# Shaping a minibinder for the UPF0340 protein GX138_01700

The target is the UPF0340 protein GX138_01700 from a Bacillota bacterium. Every structure and outcome here is a computational prediction, not an assay result.

Target sequence: MDPAALKQEAEDVVLEIVEKGKLQPGQLLVVGCSTSEIRGKRIGSDSSAETAAYVYEGLVGAAQKAGILLAFQGCEHINRSLVVPLQFAEKYDLTQVNVIPVAEAGGAMSAHAYKNYPDSIVVSDLDGRAHAGLDIGNTFIAMHLRKVAVPLRLNHNSIGEAAVQAAYTRLPLVGGQRAVYSLAQEPNRS

Starting minibinder: NSDDPDELFEEIKWEIMWILEKYGQGFAEENGVEELHKIIRQVLRLLHKYFKEKYGDEFKIPDIFN

In silico complex, binder last:
């Protein structure tokens, strides 16, 4: 895999999510990432520290440019706990946990983020607080999203060999026929 | 809710994933996350098959879960 291409693909995906999802500064994008799916090799496929590092650089670079926060989901060996910014965890009173993600128990991406993502901690759950989600390689991150997920159709829909799925979130719709959803100028006299 | 079958499928897919991931945590604790993910993929394949049968060529999302 070309390192510069992986970095650029990751950057392009995040910037497209930000643009199409209209993400605002300070909102959080949760990331699930399978480096084995990025590499596409079945025999001898494993998490790669180098693959994670290149993709991470693209993700964080785009997030910093947009002013958004990232969370990095760990693998099942750490109960899919997440590396998140401390400020986000404090704002929502998320539960910090004591595990340290490593490549063999956490996955290469969360391990890399733990070492390199500034001012972050590991939490057990996002409590459905993520404003958007990016799933690189079908890791399943939907539970972390606020209600309601709005799927994004991305032009940039792969990173390496991994398929990419993404969503942003909108307010839930409540009420029914008589409820008001905007203060439009049409009179409601009937 | 959408006239576009692709959009409707994606909306339902994300809701199914949310529900099964969120409320399947007890199952995953007892049986493993990989077993939960197998169930989710199987449900999504069935949803895909239903949409393909119902909408035919109007439904353009490929079966990525085969």
């Amino acid at each position: 895999m070309d390192p510069a291409a992986l970095k650029q693909e990751a950057e392009d995906v995040v910037l497209e999510i930000v643009e199409k999802g209209k993400l605002q500064p300070g909102q959080l994008l949760v990331v699930g990432c399978s480096t084995s799916e990025i590499r596409g090799k079945r025999i001898g496929s494993d998490s790669s520290a180098e693959t994670a590092a290149y993709v991470y650089e693209g993700l964080v670079g785009a997030a910093q440019k947009a002013g958004i926060l990232l969370a990095f989901q760990g693998c099942e060996h750490i109960n899919r706990s997440l590396v998140v910014p401390l400020q986000f965890a404090e704002k929502y009173d998320l539960t910090q946990v004591n595990v340290i993600p490593v490549a063999e128990a956490g996955g290469a991406m969360s391990a890399h983020a733990y070492k390199n993502y500034p001012d972050s901690i590991v939490v057990s759950d996002l409590d459905g607080r993520a404003h958007a989600g990016l799933d690189i390689g079908n890791t399943f991150i939907a539970m972390h999203l606020r209600k309601v997920a709005v799927p994004l159709r991305l032009n940039h829909n792969s990173i390496g060999e991994a398929a990419v799925q993404a969503a942003y979130t909108r307010l839930p719709l409540v009420g029914g026929q008589r409820a008001v959803y905007s203060l439009a100028q049409e009179p409601n006299r009937s | 809710n959408s006239d576009d079958p692709d959009e409707l499928f994606e909306e339902i897919k994300w809701e199914i994933m949310w529900i099964l991931e969120k409320y399947g945590q007890g199952f995953a604790e007892e049986n493993g996350v990989e077993e939960l993910h197998k169930i989710i993929r199987q449900v999504l394949r069935l949803l895909h098959k239903y949409f393909k049968e119902k909408y035919g060529d109007e439904f353009k999302i490929p079966d990525i879960f085969n």

The binder docks through two helices. On the first, Trp14 nestles among target residues including Ile141, Leu145, Pro151 and Ala166, while Trp18, Met17 and Glu21 line the target's Phe140–Met143 stretch. The second also meets Phe140 and extends to the target's Glu76 and Arg80. Each step mutates the parent sequence, the best design so far, and is compared with it.

## Step 1: Met17Ile and Arg41Val

How do two β-branched side chains fare?

Prediction: Affinity falls sharply, and no reliable docking emerges. Both original residues rest on the target's Phe140, Met17 also on Ala142. Shorter replacements may not reach, but neither is tested alone.

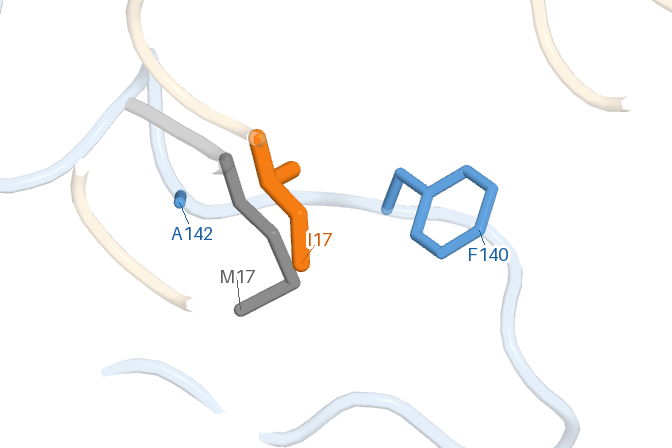
Met17Ile near target Phe140 and Ala142, with the old side chain gray, the new one orange and target residues blue. Dashes in these pictures mark polar contacts in a single prediction; the discussion ignores those that don't recur across predictions.

## Step 2: Glu21Lys and Arg41Phe

What follows from pairing a charge reversal with a new ring?

Prediction: The pair badly underperforms in silico, leaving the binder's placement uncertain. Glu21 hydrogen-bonds to the target backbone at Ala142 and Met143, and lysine cannot accept such bonds. Removing Arg41 from the target's Phe140 may also contribute.

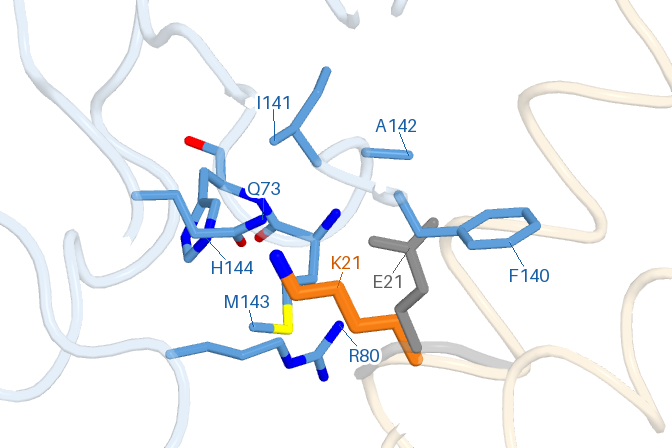
Glu21Lys laid onto the parent's pose, near target Arg80 and Phe140–His144.

## Step 3: Glu21Arg

What does reversing this charge do by itself?

Prediction: The mutation is highly damaging, with no dependable model of the complex. Arginine probably cannot replace glutamate's backbone hydrogen bonds, and it brings positive charge near the target's Arg80.

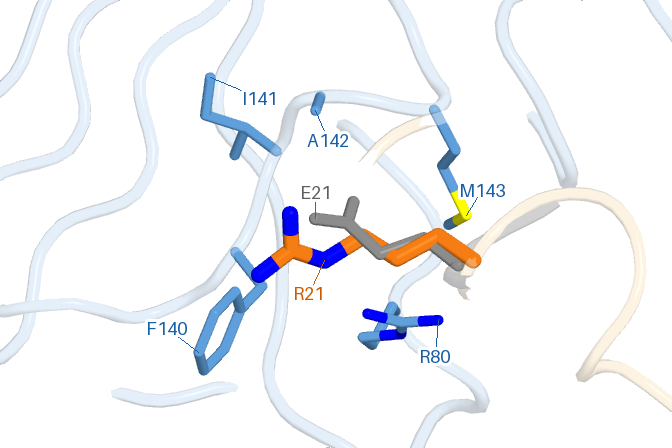
Glu21Arg laid onto the parent's pose, near target Arg80 and Phe140–Met143.

## Step 4: Glu34Asn

How does a neutral amide compare with an acid on the second helix?

Prediction: Affinity rises. Glu34 sits close to the target's Glu76, like charge against like. Asparagine instead touches that residue and hydrogen-bonds to it, plausibly turning repulsion into attraction. Asn34 joins the parent sequence.

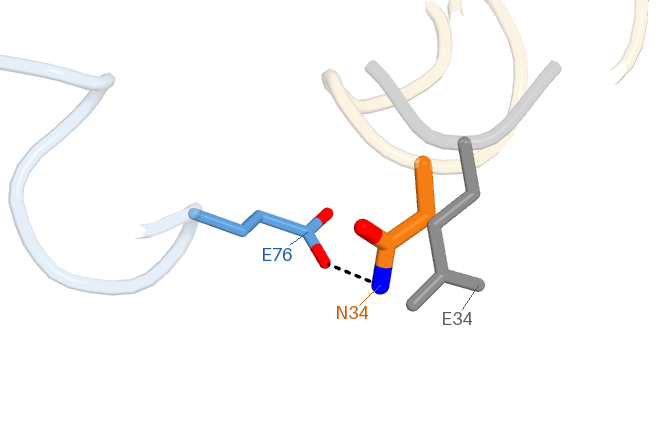
Glu34Asn beside target Glu76.

## Step 5: Glu21Phe

What if position 21 becomes aromatic?

Prediction: The complex is strongly destabilized, and no convincing binding mode is found. Glu21 lies against the target's Phe140, Ala142 and Met143, but a ring cannot reproduce its hydrogen bonds and may be too bulky.

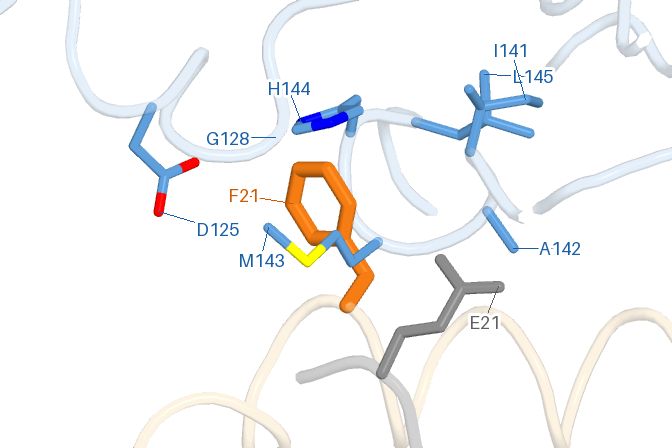
Glu21Phe laid onto the parent's pose, near target Asp125 and Ile141–Leu145.

## Step 6: Asp6Glu and Val33Trp

What comes of enlarging a side chain on each helix?

Prediction: The variant is expected to bind more tightly. Asp6 only grazes the target's Arg153 in the current parent, whereas the longer glutamate forms a salt bridge. Trp33 keeps valine's contacts with target Glu76 and Arg80 and spreads onto Asn79 and Met143. Either could supply the gain, and both are carried forward.

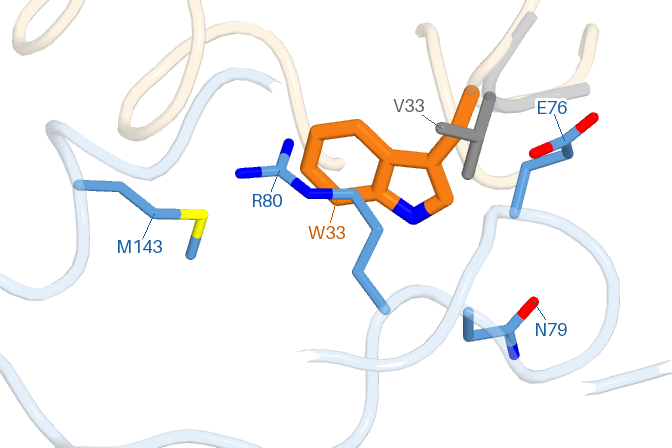
Val33Trp among target Glu76, Asn79, Arg80 and Met143.

## Step 7: Glu10Arg and Met17Phe

How does the first helix respond to two bulkier residues?

Prediction: Affinity drops steeply, and the docking becomes unreliable. In the parent, Glu10 rests on the target's Pro151 and Met17 on its Phe140. Reversed charge or a rigid ring could be responsible.

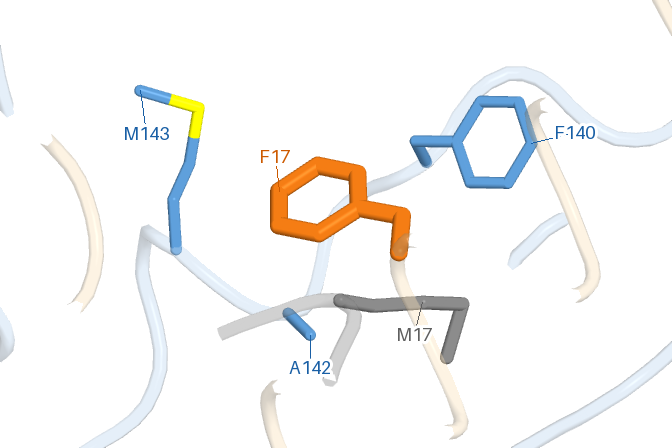
Met17Phe near target Phe140, Ala142 and Met143.

## Step 8: Asp4Ser and Glu10Ser

What happens when two acids become serines?

Prediction: Binding is modelled as much weaker. Ser10 still touches the target's Pro151, but Ser4 loses aspartate's salt bridge to target Arg153, and the binder's Glu6 loses its bridge too. Packing by Trp33 and Asn34 also thins. Lost charge pairing is a plausible cause, though the mutations are not separated.

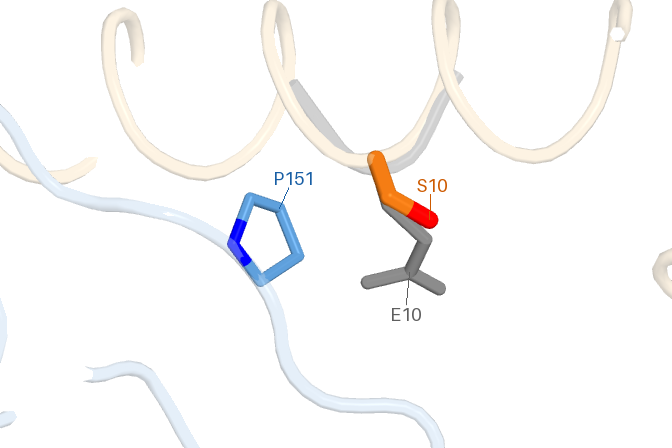
Glu10Ser beside target Pro151.

## Step 9: Glu6Arg and Arg41Met

What is the effect of adding one arginine and removing another?

Prediction: The pair greatly destabilizes the complex. Arg6 faces the target's Arg153 with like charge, replacing a salt bridge, while Met41 still meets target Phe140. The binder shifts, and its Ile64 leaves target Asn138 and Gln165. Repulsion is a likely but unisolated cause.

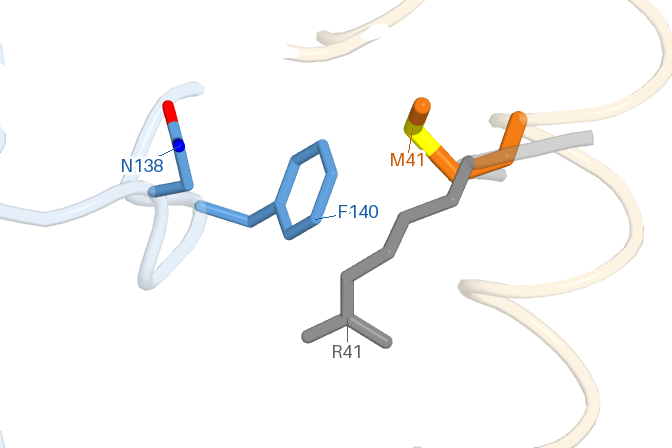
Arg41Met near target Asn138 and Phe140.

## Step 10: Glu21Asn

How does a short amide serve at position 21?

Prediction: Affinity falls a long way. In this parent, Glu21 also forms a salt bridge with the target's Arg80. Asparagine reduces that to a hydrogen bond and still touches target Met143, but loses the backbone bonds and the packing on Phe140 and Ala142. New contacts from the binder's His37 and Arg41 apparently cannot compensate.

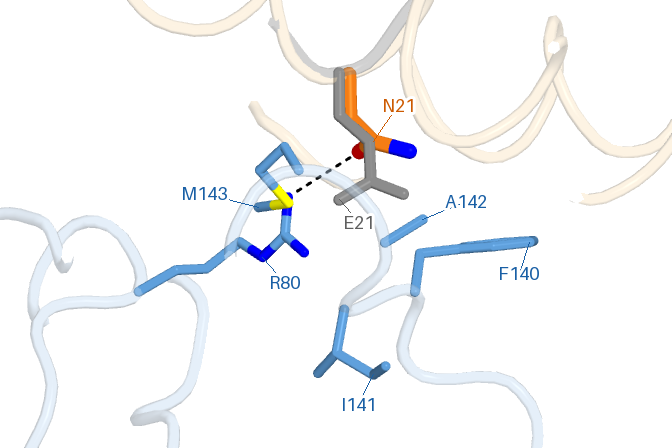
Glu21Asn near target Arg80 and Phe140–Met143.

## Step 11: Leu44Phe

What does a ring do at the interface's edge?

Prediction: It underperforms in silico. Like leucine, phenylalanine only brushes the target's Phe140. Meanwhile the binder's Trp33, Asn34 and Arg41 each lose packing, suggesting that the bulk disturbs the second helix.

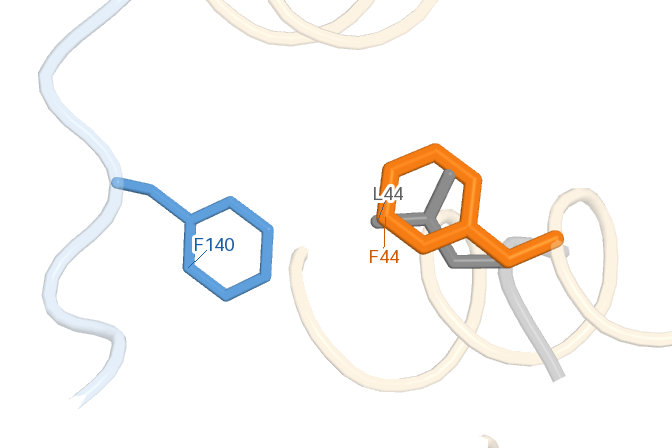
Leu44Phe near target Phe140.

## Step 12: Glu21Asp

What if the acid is one carbon shorter?

Prediction: The variant is expected to bind more weakly. Aspartate retains the salt bridge to target Arg80 and the contact with Met143, but loses the backbone hydrogen bonds and the packing on Phe140 and Ala142. Its smaller penalty than asparagine's suggests that charge and reach both matter.

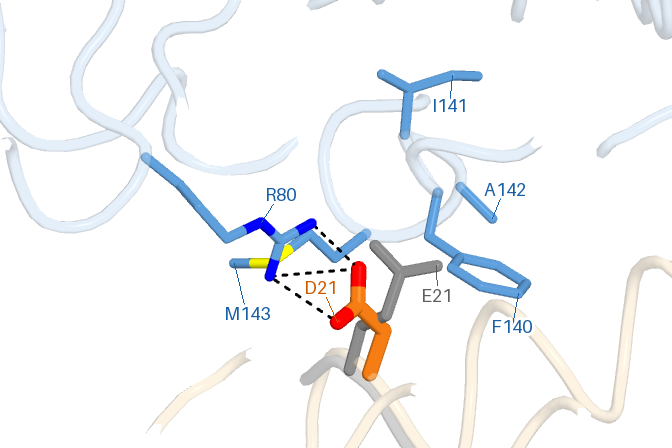
Glu21Asp near target Arg80 and Phe140–Met143.

## Step 13: Ile64Trp and Phe65Thr

How does moving the tail's aromatic bulk play out?

Prediction: Affinity falls. Ile64 touches the target's Gln165 and makes a backbone hydrogen bond with its Asn138, while Phe65 covers Asn138 and Phe140. Trp64 scarcely reaches the target and Thr65 makes no lasting contact, so the tail seems to lose its hold.

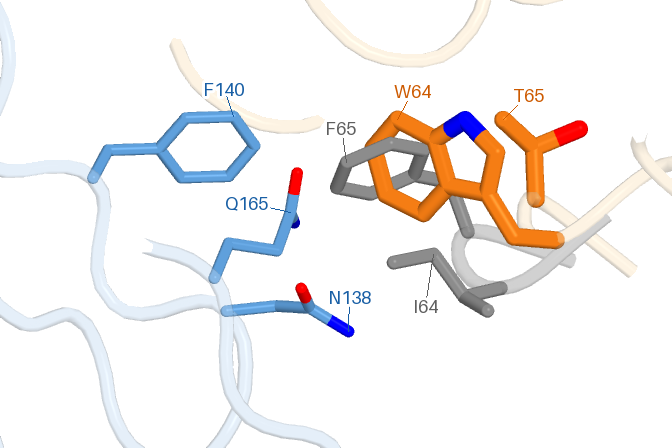
Ile64Trp and Phe65Thr near target Asn138, Phe140 and Gln165.

## Step 14: Met17Asp and Leu44Ile

What results from combining a new acid with a leucine isomer?

Prediction: The pair is severely damaging, and the binder cannot be placed with confidence. Replacing Met17 puts charge against the target's nonpolar Phe140. That seems likelier to matter than changing peripheral Leu44, but neither mutation is isolated.

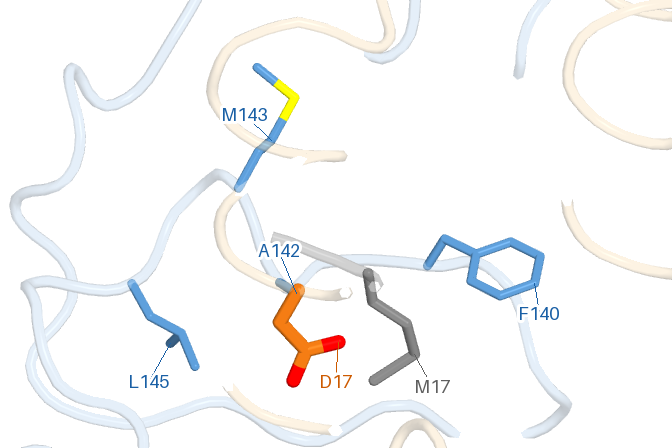
Met17Asp laid onto the parent's pose, near target Phe140, Ala142, Met143 and Leu145.

## Step 15: Glu10Ala

What does trimming position 10 to a methyl group do?

Prediction: The complex is destabilized. Alanine still touches the target's Pro151, although the binder's distant Ile64 loses its hydrogen bond with target Asn138. The local contacts do not explain the decline.

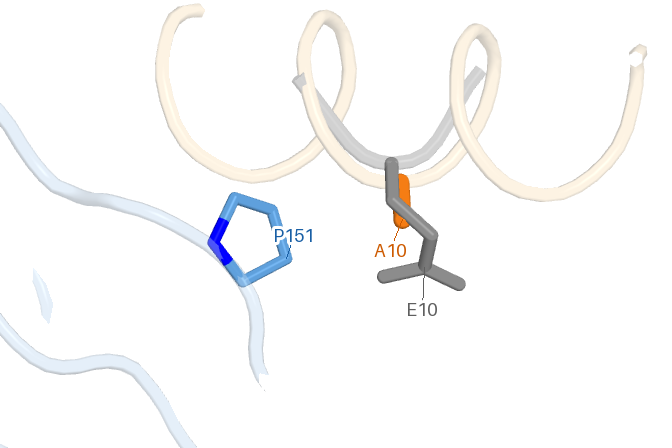
Glu10Ala beside target Pro151.

## Step 16: Met17Leu

How does a hydrophobic residue of similar size compare?

Prediction: Leucine underperforms in silico. It keeps the contact with target Phe140, and the binder's Arg41 gains a hydrogen bond to the target backbone at Asn138, but its Phe65 slips off Phe140. Unbranched methionine may fit this shared surface better.

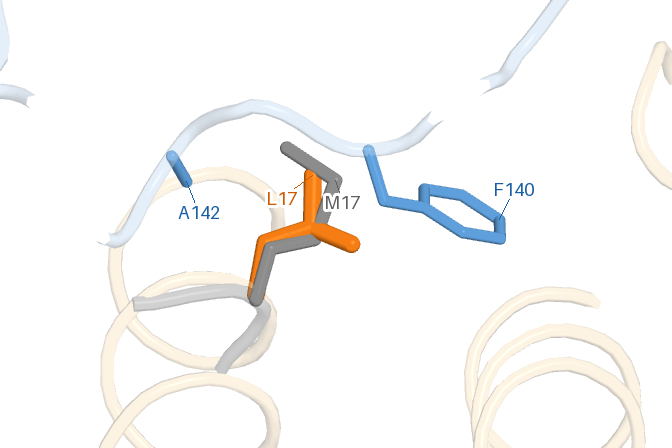
Met17Leu near target Phe140 and Ala142.

## Step 17: Glu10Pro

What does proline do within the first helix?

Prediction: Affinity falls. Contact with the target's Pro151 persists, but the binder's Glu6, Trp33 and Ile64 lose interactions with target Arg153, Asn79 and Asn138, respectively. Proline may distort the helix, although alanine's decline suggests that losing glutamate is itself costly.

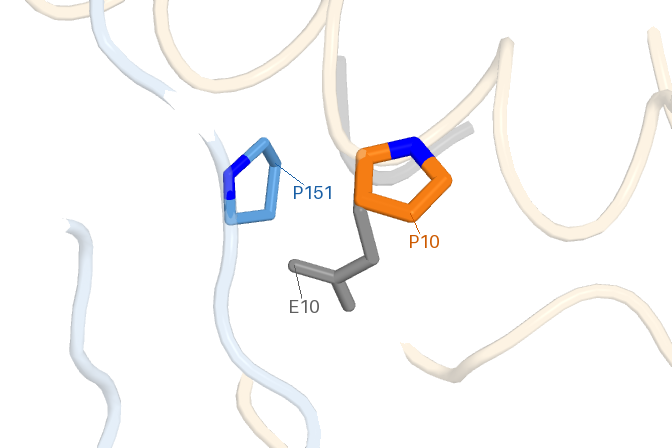
Glu10Pro beside target Pro151.

## What the target wants

The best design carries Asp6Glu, Val33Trp and Glu34Asn. It is predicted to bind far more tightly than the start, with a confidently modelled interface.

Final sequence: NSDDPEELFEEIKWEIMWILEKYGQGFAEENGWNELHKIIRQVLRLLHKYFKEKYGDEFKIPDIFN

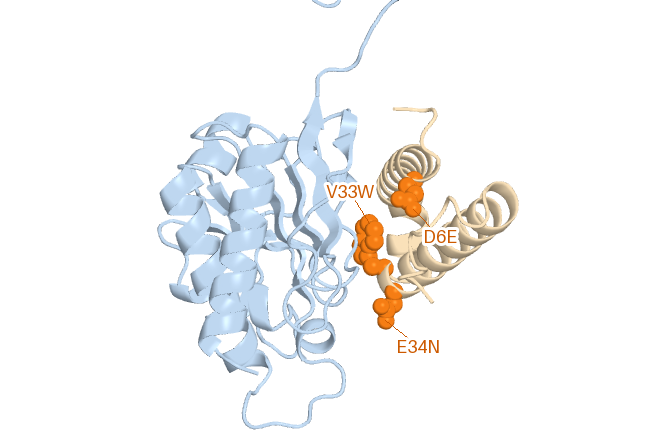
The final complex, with the target pale blue, the binder pale orange and side chains that differ from the start as orange spheres.

The predictions favor glutamate at binder position 21, charged to pair with target Arg80 and long enough to reach the backbone at Ala142 and Met143. They favor flexible Met17 and the tail's Ile64 and Phe65 around target Phe140 and Asn138. Trp14 and Trp18 pack extensively, though neither is varied.

Toward the edges, the models prefer acids at binder positions 4 and 6 facing target Arg153, a neutral hydrogen-bonding residue at 34 facing Glu76, and broad Trp33 reaching Asn79 and Met143. The evidence at 4, 6 and 33 comes only from paired mutations. Glu10 also outperforms its tested replacements in silico.

The predictions argue against like charges near the target's Glu76 or Arg153, shorter, basic or aromatic residues at binder position 21, and a ring at position 44.